The binder covers a patch of YiiM, a MOSC domain-containing protein from Gammaproteobacteria, that is built mostly from loops. The patch is rich in arginine, with polar and hydrophobic side chains in between.

Target sequence: MIPLKELLAAVPQQGVVQWIGVRPALRADMIVVEEVEARREAGLTGDHARPSPRNSRQVTFIQWEHLAVVSALIGRPLEPQDLRRNIAVSGINLFSLKNRQFQIGDALFETTGWCQPCSRLEERLGKGTFQAMRGHGGITARALNGGVIRLGDSLTVVE

Starting design, a 64-residue helical minibinder: LKETEADDEFDDRAVDAMDHVRLVVSRGTPDAELRRQTEEAADYYQVEPADRARVLDVLREQAR

In silico complex, binder last:
């Protein structure tokens, strides 16, 4: 019998990096890449995110499976770049990463919050997209240690 | 209202809040309404407390 405390703490799944994108400037379109360097307290190389310890949104992650959920809710196909998150990860419930650290290779992250949908999302993708993304918009994170992230890499919870 | 070069001084949360307010206010919007819209957006997008006064200042200048 596993105690409830241990059951709530366990994250047995491992994520898999399915997609990577960066935006080189504020408001630029996503550039799709097959690998990217995370830099300690500075986000992703090639991404517009401000390199600062105070930046709580250095890197954004979205659950890969939720692209299909949002697509179904709004009744149209979605490409990963439409959602403007940096890294799409399959095979793990991103809710499990709340208040935790997680690792992709040598890159270490801490979750800093939910990545909330914005008003411009509705303009870009159509009426109803804002609501469809609630709960499916992913998480924000801070890079605690750098490393290279590649398609197919595993994401695991630390502690 | 339109985006400005000042946006580069902020993180995405602050920019998201400013973008929302820019969609709903225009030049000449009363300051009380501008403040109300800005506070609501900053709360929703979780704009860092340290950035909130600066966000409002940018939007005030634009709405003048």
């Amino acid at each position: 019998m596993i105690p409830l405390k241990e059951l709530l703490a366990a994250v047995p799944q491992q994520g898999v990096v399915q997609w990577i994108g960066v935006r080189p400037a504020l408001r630029a379109d996503m550039i799709v890449v097959e690998e990217v360097e995370a830099r300690r307290e500075a986000g992703l190389t090639g991404d517009h995110a401000r390199p600062s310890p105070r930046n709580s949104r250095q890197v954004t992650f979205i659950q890969w499976e939720h692209l299909a959920v949002v697509s179904a809710l709004i009744g149209r196909p979605l490409e990963p770049q439409d959602l403007r998150r940096n890294i799409a990860v399959s095979g793990i419930n991103l809710f499990s990463l709340k208040n935790r650290q997680f690792q992709i290779g040598d890159a270490l992250f801490e979750t800093t919050g939910w990545c909330q949908p914005c008003s411009r999302l509705e303009e870009r993708l159509g009426k109803g997209t804002f609501q469809a993304m609630r709960g499916h918009g992913g998480i924000t994170a801070r890079a605690l240690n750098g490393g290279v992230i590649r398609l197919g890499d595993s994401l695991t919870v630390v502690e | 209202l339109k985006e400005t070069e000042a946006d580069d001084e902020f993180d995405d949360r602050a920019v998201d809040a400013m973008d929302h307010v820019r969609l709903v206010v225009s030049r000449g919007t009363p300051d009380a309404e501008l403040r109300r819209q800005t506070e609501e957006a900053a709360d929703y997008y979780q704009v860092e407390p340290a950035d909130r006064a600066r966000v409002l200042d940018v939007l005030r200048e634009q709405a003048r």

The target's loops supply Arg23, Leu26, Arg27, His48, Arg50, Arg54 through Arg57, Gln116 through Cys118, and Arg134. Helices add Ser119, Arg120, Glu123 and Phe130, and strands add Trp114 and Thr140. All structures and binding effects here were computed rather than measured, and may be mistaken.

Each candidate was made from, and compared with, the baseline, meaning the best design so far. The starting design could not be placed reliably on the target.

## Candidate 1: helices 1 and 2

The binder edits Asp7→Tyr, Asp8→Glu, Asp12→Gln and His20→Ser together decreased predicted affinity. Neither design had a dependable pose, so contacts could not explain this. Losing two negative charges may have been unfavorable against so many target arginines.

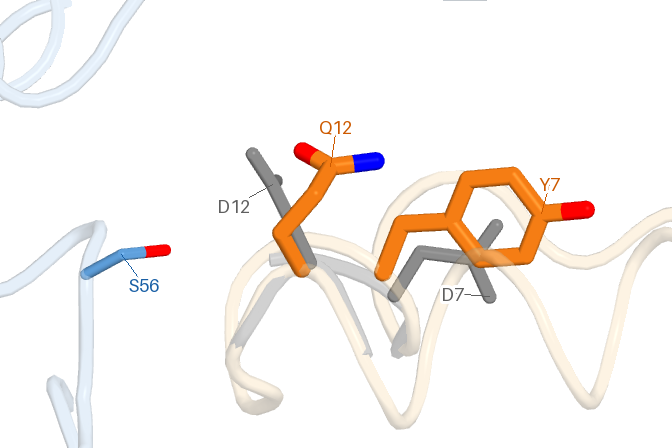
Asp12→Gln and Asp7→Tyr with target Ser56, the old binder laid onto the new pose (old side chains gray, new ones orange, target residues blue). Each close-up shows one of several predicted models, with close polar atoms joined by dashes; a bond that most other predictions lack is treated as absent in the text.

## Candidate 2: helices 2 and 3

Combining Arg13→Ile, Asp19→Pro, His20→Tyr and Tyr45→Phe was predicted to destabilize the complex. The interface remained undefined. Proline lacks the backbone NH that a helix uses for hydrogen bonding and may have distorted helix 2, but no edit was isolated.

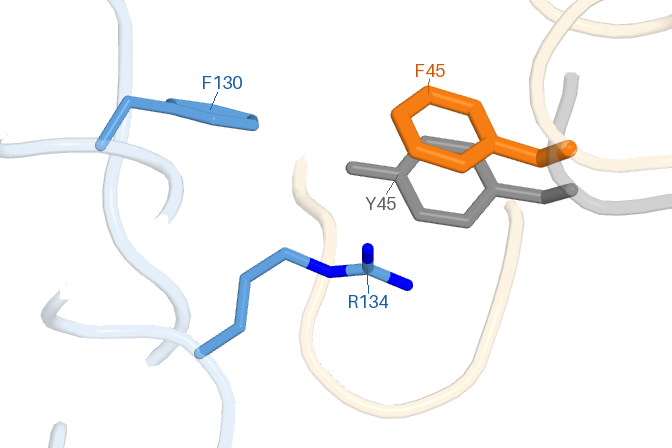
Tyr45→Phe with target Phe130 and Arg134, the old binder laid onto the new pose.

## Candidate 3: lysine at position 3

Glu3→Lys, in the binder's opening loop, lowered predicted affinity. There were no trustworthy contacts to compare, although reversing a negative charge could plausibly have brought repulsion from this basic surface.

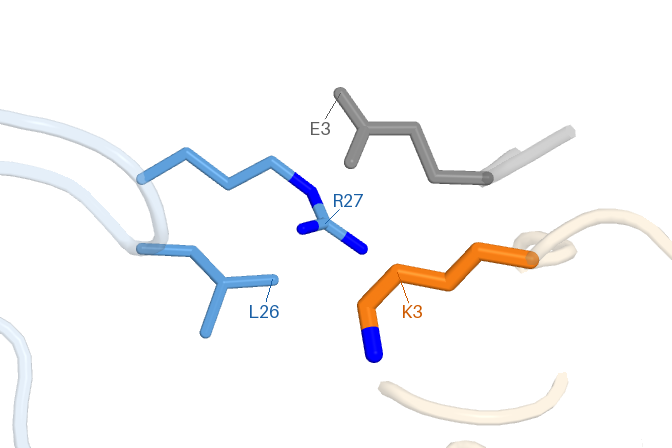
Glu3→Lys with target Leu26 and Arg27.

## Candidate 4: proline at position 3

Glu3→Pro left predicted affinity about the same and was not kept. The placement was still uncertain. Read alongside the lysine result, this suggested that the binder could spare the acid here, and that adding a positive charge had been the likelier problem.

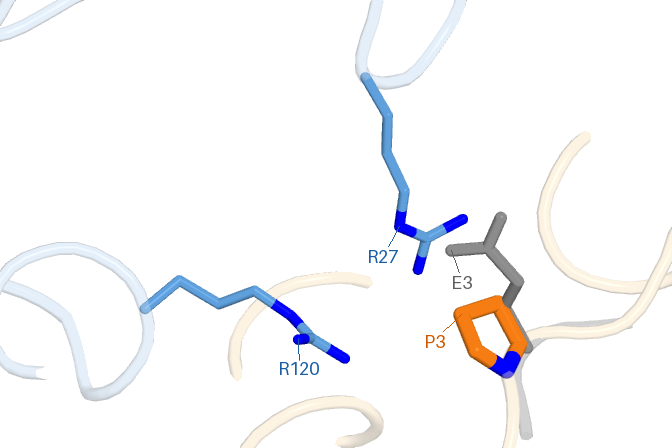
Glu3→Pro with target Arg27 and Arg120.

## Candidate 5: three helices and a loop

With Glu9→Lys, Asp19→Gly, Tyr45→Ile and Gln46→Arg, predicted affinity decreased. No reliable pose was available to show why. The set made the binder considerably less negative and put a flexible glycine in helix 2, and either could have contributed.

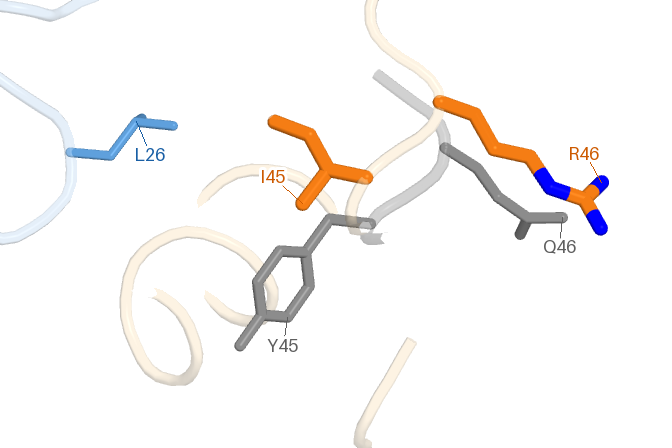
Tyr45→Ile and Gln46→Arg with target Leu26, the old binder laid onto the new pose.

## Candidate 6: threonine at position 19

Asp19→Thr alone was predicted to destabilize the complex. Contacts were unresolved, but the loss could be assigned to this helix 2 position. Threonine removes the charge and, being branched near the backbone, also fits helices rather poorly.

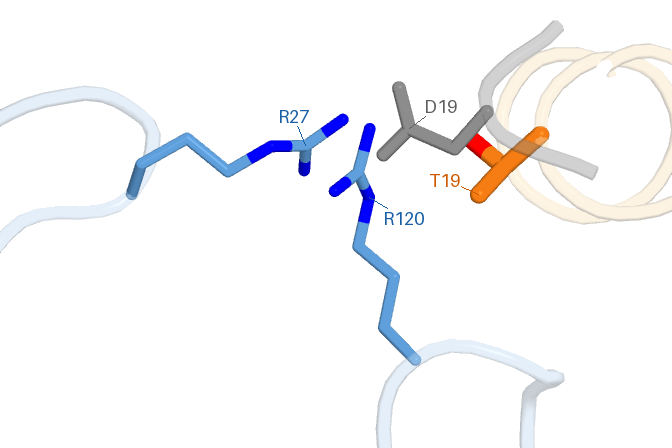
Asp19→Thr with target Arg27 and Arg120.

## Candidate 7: aspartate at position 48

Glu48→Asp, in the loop after binder helix 3, made no appreciable difference to predicted affinity and was not adopted. The glutamate had no defined partner, while the aspartate just grazed target Arg54. Keeping the charge may have made the shorter side chain tolerable.

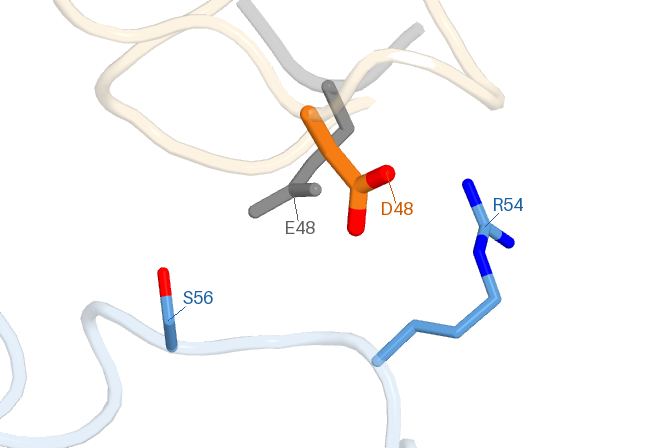
Glu48→Asp with target Arg54 and Ser56.

## Candidate 8: four helical positions

Asp7→Glu, Glu9→Val, His20→Thr and Tyr44→Arg reduced predicted affinity. The binder again lacked a settled placement. Possible causes included its less negative charge and the two β-branched residues introduced into helices.

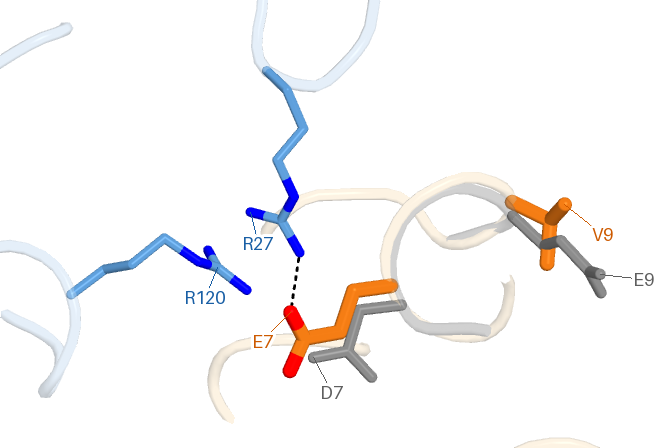
Asp7→Glu and Glu9→Val with target Arg27 and Arg120, the old binder laid onto the new pose.

## Candidate 9: two aspartates

Pairing Asp7→Gly with Asp19→Gln was predicted to destabilize the complex, with no dependable contacts to explain it. Binder helices 1 and 2 each lost an acid, which may have weakened attraction to the target.

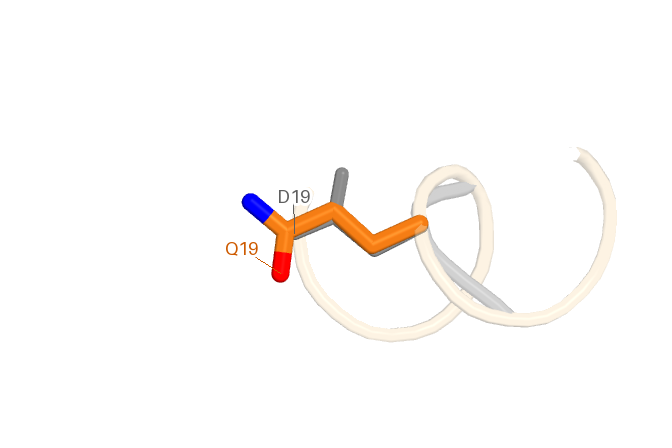
Asp19→Gln, the old binder laid onto the new pose, with no target residue near enough to draw.

## Candidate 10: positions 11 and 44

Asp11→Asn and Tyr44→Phe increased predicted affinity, and both entered the baseline. A defined interface now emerged. Binder Asn11, in the loop between helices 1 and 2, hydrogen-bonded to target Asn55. On binder helix 3, Phe44 made a backbone hydrogen bond to target Gln116 and lay against Gln116 and Phe130.

An amide can both donate and accept hydrogen bonds, which suits an asparagine partner, and a ring without a hydroxyl is easier to bury beside another phenylalanine. Either edit, or both, could have produced the gain.

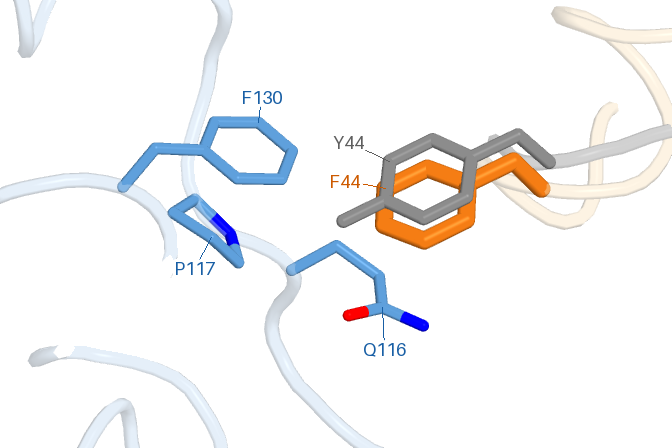
Tyr44→Phe with target Gln116, Pro117 and Phe130.

## Candidate 11: prolines in helix 2

Predicted affinity fell with Asp12→Pro and Arg13→Pro. In the baseline, binder Asp12 formed salt bridges with target Arg23 and Arg57 and a hydrogen bond to His48. Binder Arg13 hydrogen-bonded to target Ser56 and Thr140. The candidate had no reliable pose. Proline side chains can supply none of these bonds, and two in succession may also have reshaped the start of the helix.

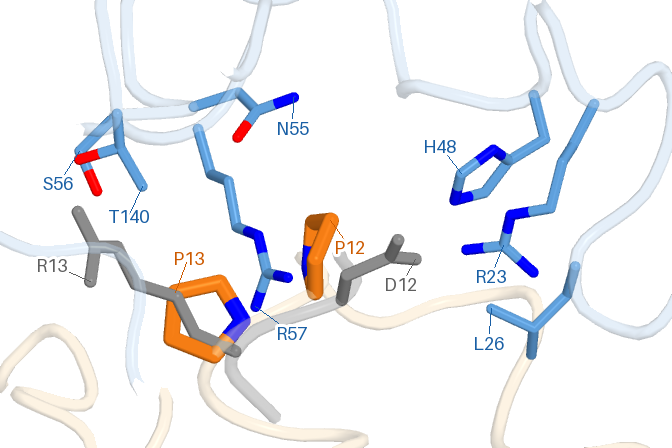
Asp12→Pro and Arg13→Pro with target Arg23, His48, Ser56, Arg57 and Thr140.

## Candidate 12: the end of helix 1

Glu9→Val with Phe10→Tyr was predicted to destabilize the complex greatly. Binder Glu9 had made a backbone hydrogen bond to target Arg50, which binder Phe10 only brushed, and after the edits the placement became uncertain. A backbone bond need not depend on the side chain, so these contacts did not fully explain the loss. The missing charge or a shifted backbone may have mattered.

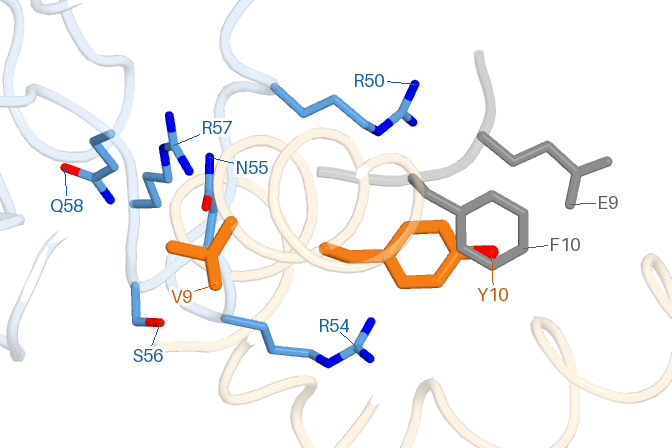
Glu9→Val and Phe10→Tyr laid onto the baseline pose, with target Arg50 and Arg54 through Gln58.

## Candidate 13: the approach to helix 4

Glu48→Arg and Ala50→Gly sharply decreased predicted affinity. Binder Glu48 had hydrogen-bonded to both the backbone and side chain of target Ser56, while binder Ala50 had only marginal contact with target Arg54. No clear pose survived. Arginine cannot replace a carboxylate as a hydrogen-bond acceptor and may have been repelled by this basic loop, while glycine could have loosened helix 4.

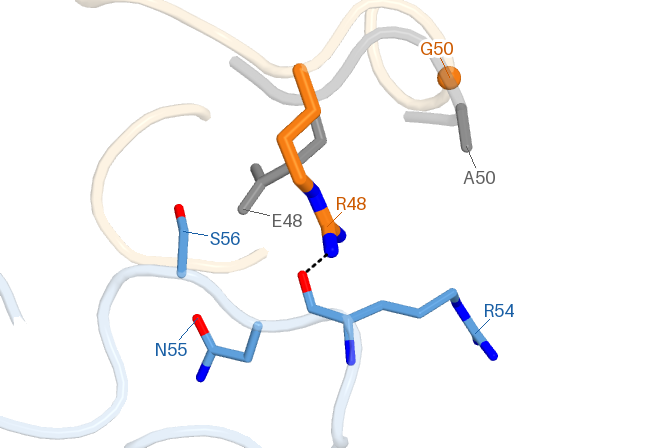
Glu48→Arg and Ala50→Gly with target Arg54, Asn55 and Ser56.

## Candidate 14: isoleucine at position 23

Leu23→Ile, in binder helix 2, lowered predicted affinity. Leucine had rested against target Ser119, whereas the isoleucine version could not be placed with confidence. Since the two residues are isomers, the likely cause was shape: branching nearer the backbone changes both reach and fit within a helix.

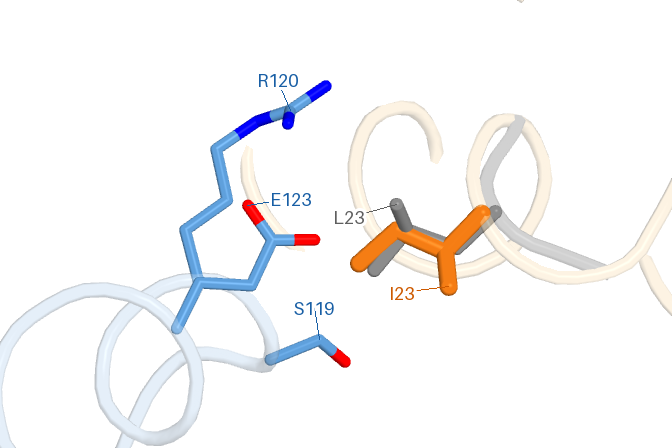
Leu23→Ile with target Ser119, Arg120 and Glu123.

## Candidate 15: positions 3 and 19

Glu3→Tyr and Asp19→Gln brought a large decrease in predicted affinity. Both binder acids had formed salt bridges with target Arg27, and Asp19 also paired with target Arg120. Neutral replacements cannot make those ion pairs, and the pose became unreliable. Earlier single edits pointed to position 19 as the more sensitive, although this candidate did not separate the two.

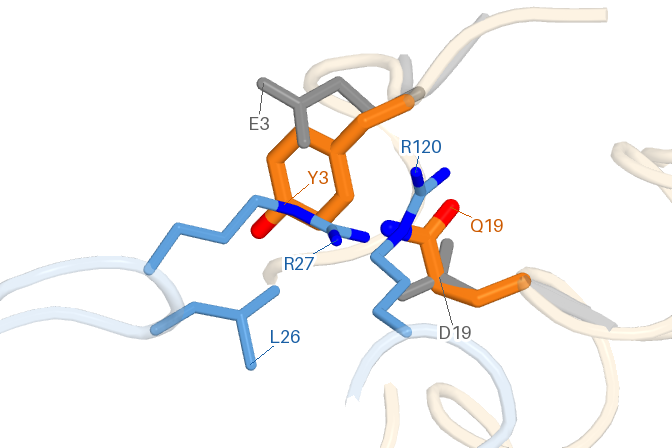
Glu3→Tyr and Asp19→Gln laid onto the baseline pose, with target Leu26, Arg27 and Arg120.

## Candidate 16: asparagine at position 13

Arg13→Asn was predicted to stabilize the complex greatly and was carried forward. The binder's arginine had hydrogen-bonded to target Ser56 and Thr140 while pressing against Arg57 and Thr140. Asparagine gave up those bonds, stayed against target Arg57 and gained a hydrogen bond to it.

The likely benefit was replacing a positive charge beside that arginine with a small, neutral acceptor. A side chain can make respectable hydrogen bonds and still be a poor match for its surroundings.

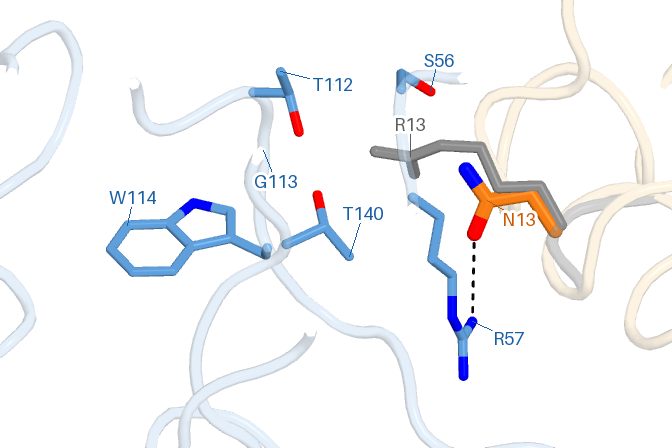
Arg13→Asn with target Ser56, Arg57, Trp114 and Thr140.

## Candidate 17: positions 11, 13, 16 and 45

Predicted affinity dropped steeply with Asn11→Ile, Asn13→Asp, Asp16→Gly and Tyr45→Ala. The binder's Asn11 and Asn13 had hydrogen-bonded to target Asn55 and Arg57, respectively. Binder Asp16 had formed a salt bridge with target Arg57 and touched Cys118. Binder Tyr45 had covered target Gln116 and Cys118 and bonded to the Pro117 backbone.

The candidate had no credible pose. Aspartate at position 13 might suit a neighboring arginine, but it could not be judged while so many other interacting groups were removed.

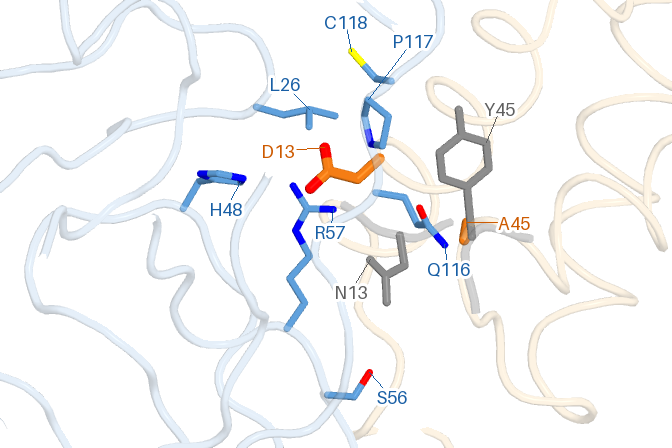
Tyr45→Ala and Asn13→Asp laid onto the baseline pose, with target residues including Arg57, Gln116, Pro117 and Cys118.

## Candidate 18: positions 3, 15, 22 and 44

Glu3→Gln, Val15→Tyr, Arg22→Gln and Phe44→Leu were predicted to destabilize the complex severely, and no new contacts could be assigned. Binder Val15 had fitted against target Leu26, where tyrosine may have been too bulky, and leucine lacked the ring that had met target Phe130. Removing binder Arg22 should have eased repulsion from target Arg27, but binder Glu3's salt bridge to that residue went too. The individual effects remained unknown.

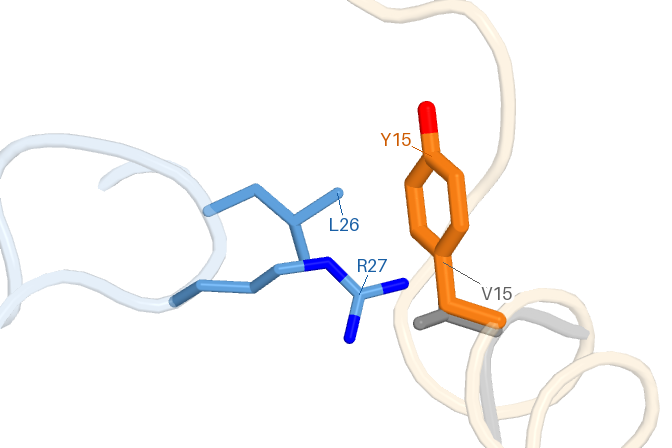
Val15→Tyr laid onto the baseline pose, with target Leu26 and Arg27.

## Candidate 19: positions 3, 8, 35 and 46

Glu3→Pro, Asp8→Glu, Arg35→Glu and Gln46→Asn raised predicted affinity, and all were kept. Binder Pro3 still lay against target Arg27, without the salt bridge. Position 8 exchanged a backbone hydrogen bond to target Arg50 for packing against Leu26. Position 46 lost its hydrogen bond to the target's Trp114 backbone and only skimmed Trp114 and Gln116.

These contacts did not readily explain the gain. Binder position 35 had no steady target partner before or after, but its charge reversal may have improved long-range attraction.

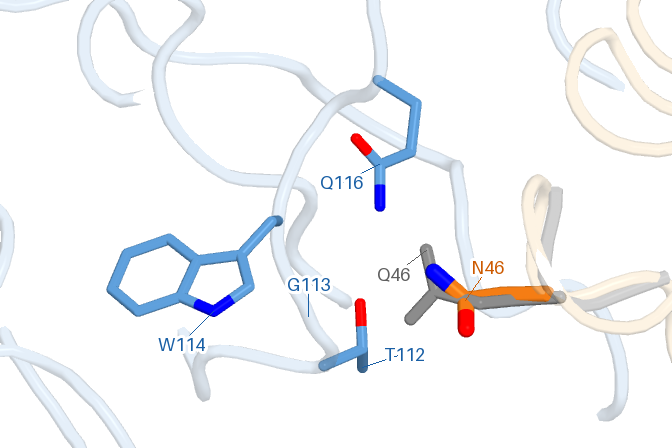
Gln46→Asn with target Thr112, Gly113, Trp114 and Gln116.

## The resulting design

Candidate 19 was the best overall, with far higher predicted affinity than the start and a confidently modelled interface. It carried Glu3→Pro, Asp8→Glu, Asp11→Asn, Arg13→Asn, Arg35→Glu, Tyr44→Phe and Gln46→Asn.

Final sequence: LKPTEADEEFNDNAVDAMDHVRLVVSRGTPDAELERQTEEAADFYNVEPADRARVLDVLREQAR

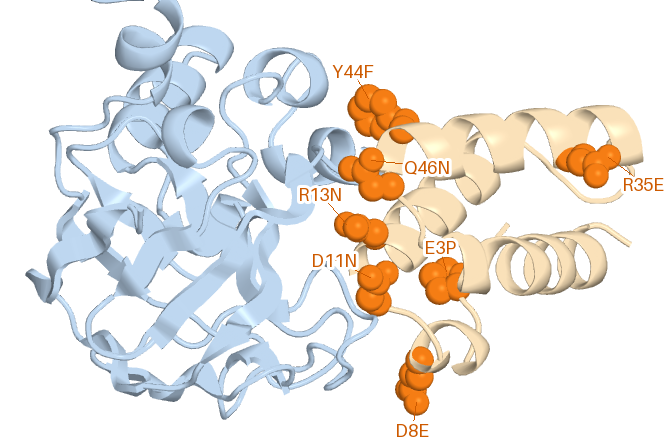
The final complex, with the target pale blue, the binder pale orange and side chains that differ from the start as orange spheres.

## What this target wants

The predictions favored an acidic binder face matched to the target's arginines. In the final model, binder Asp7 and Asp19 paired with target Arg27, Asp12 with target Arg23, Asp16 with target Arg57, and Asp51 with target Arg54. Binder Glu48 supplied hydrogen-bond acceptors for target Ser56.

Small neutral amides were favored at binder positions 11 and 13, facing target Asn55 and Arg57, though only Asn13 was shown to help on its own. For packing, the favored design used a compact Val15 against target Leu26, Leu23 against target Ser119 and Arg120, and aromatic Phe44 and Tyr45 across target Gln116 through Cys118 and Phe130.

Single edits argued against lysine at binder position 3, arginine at 13, threonine at 19 and isoleucine at 23. Combined edits suggested, less directly, avoiding a less negative binder, proline or glycine within helices, extra bulk at position 15, and loss of the rings at 44 and 45.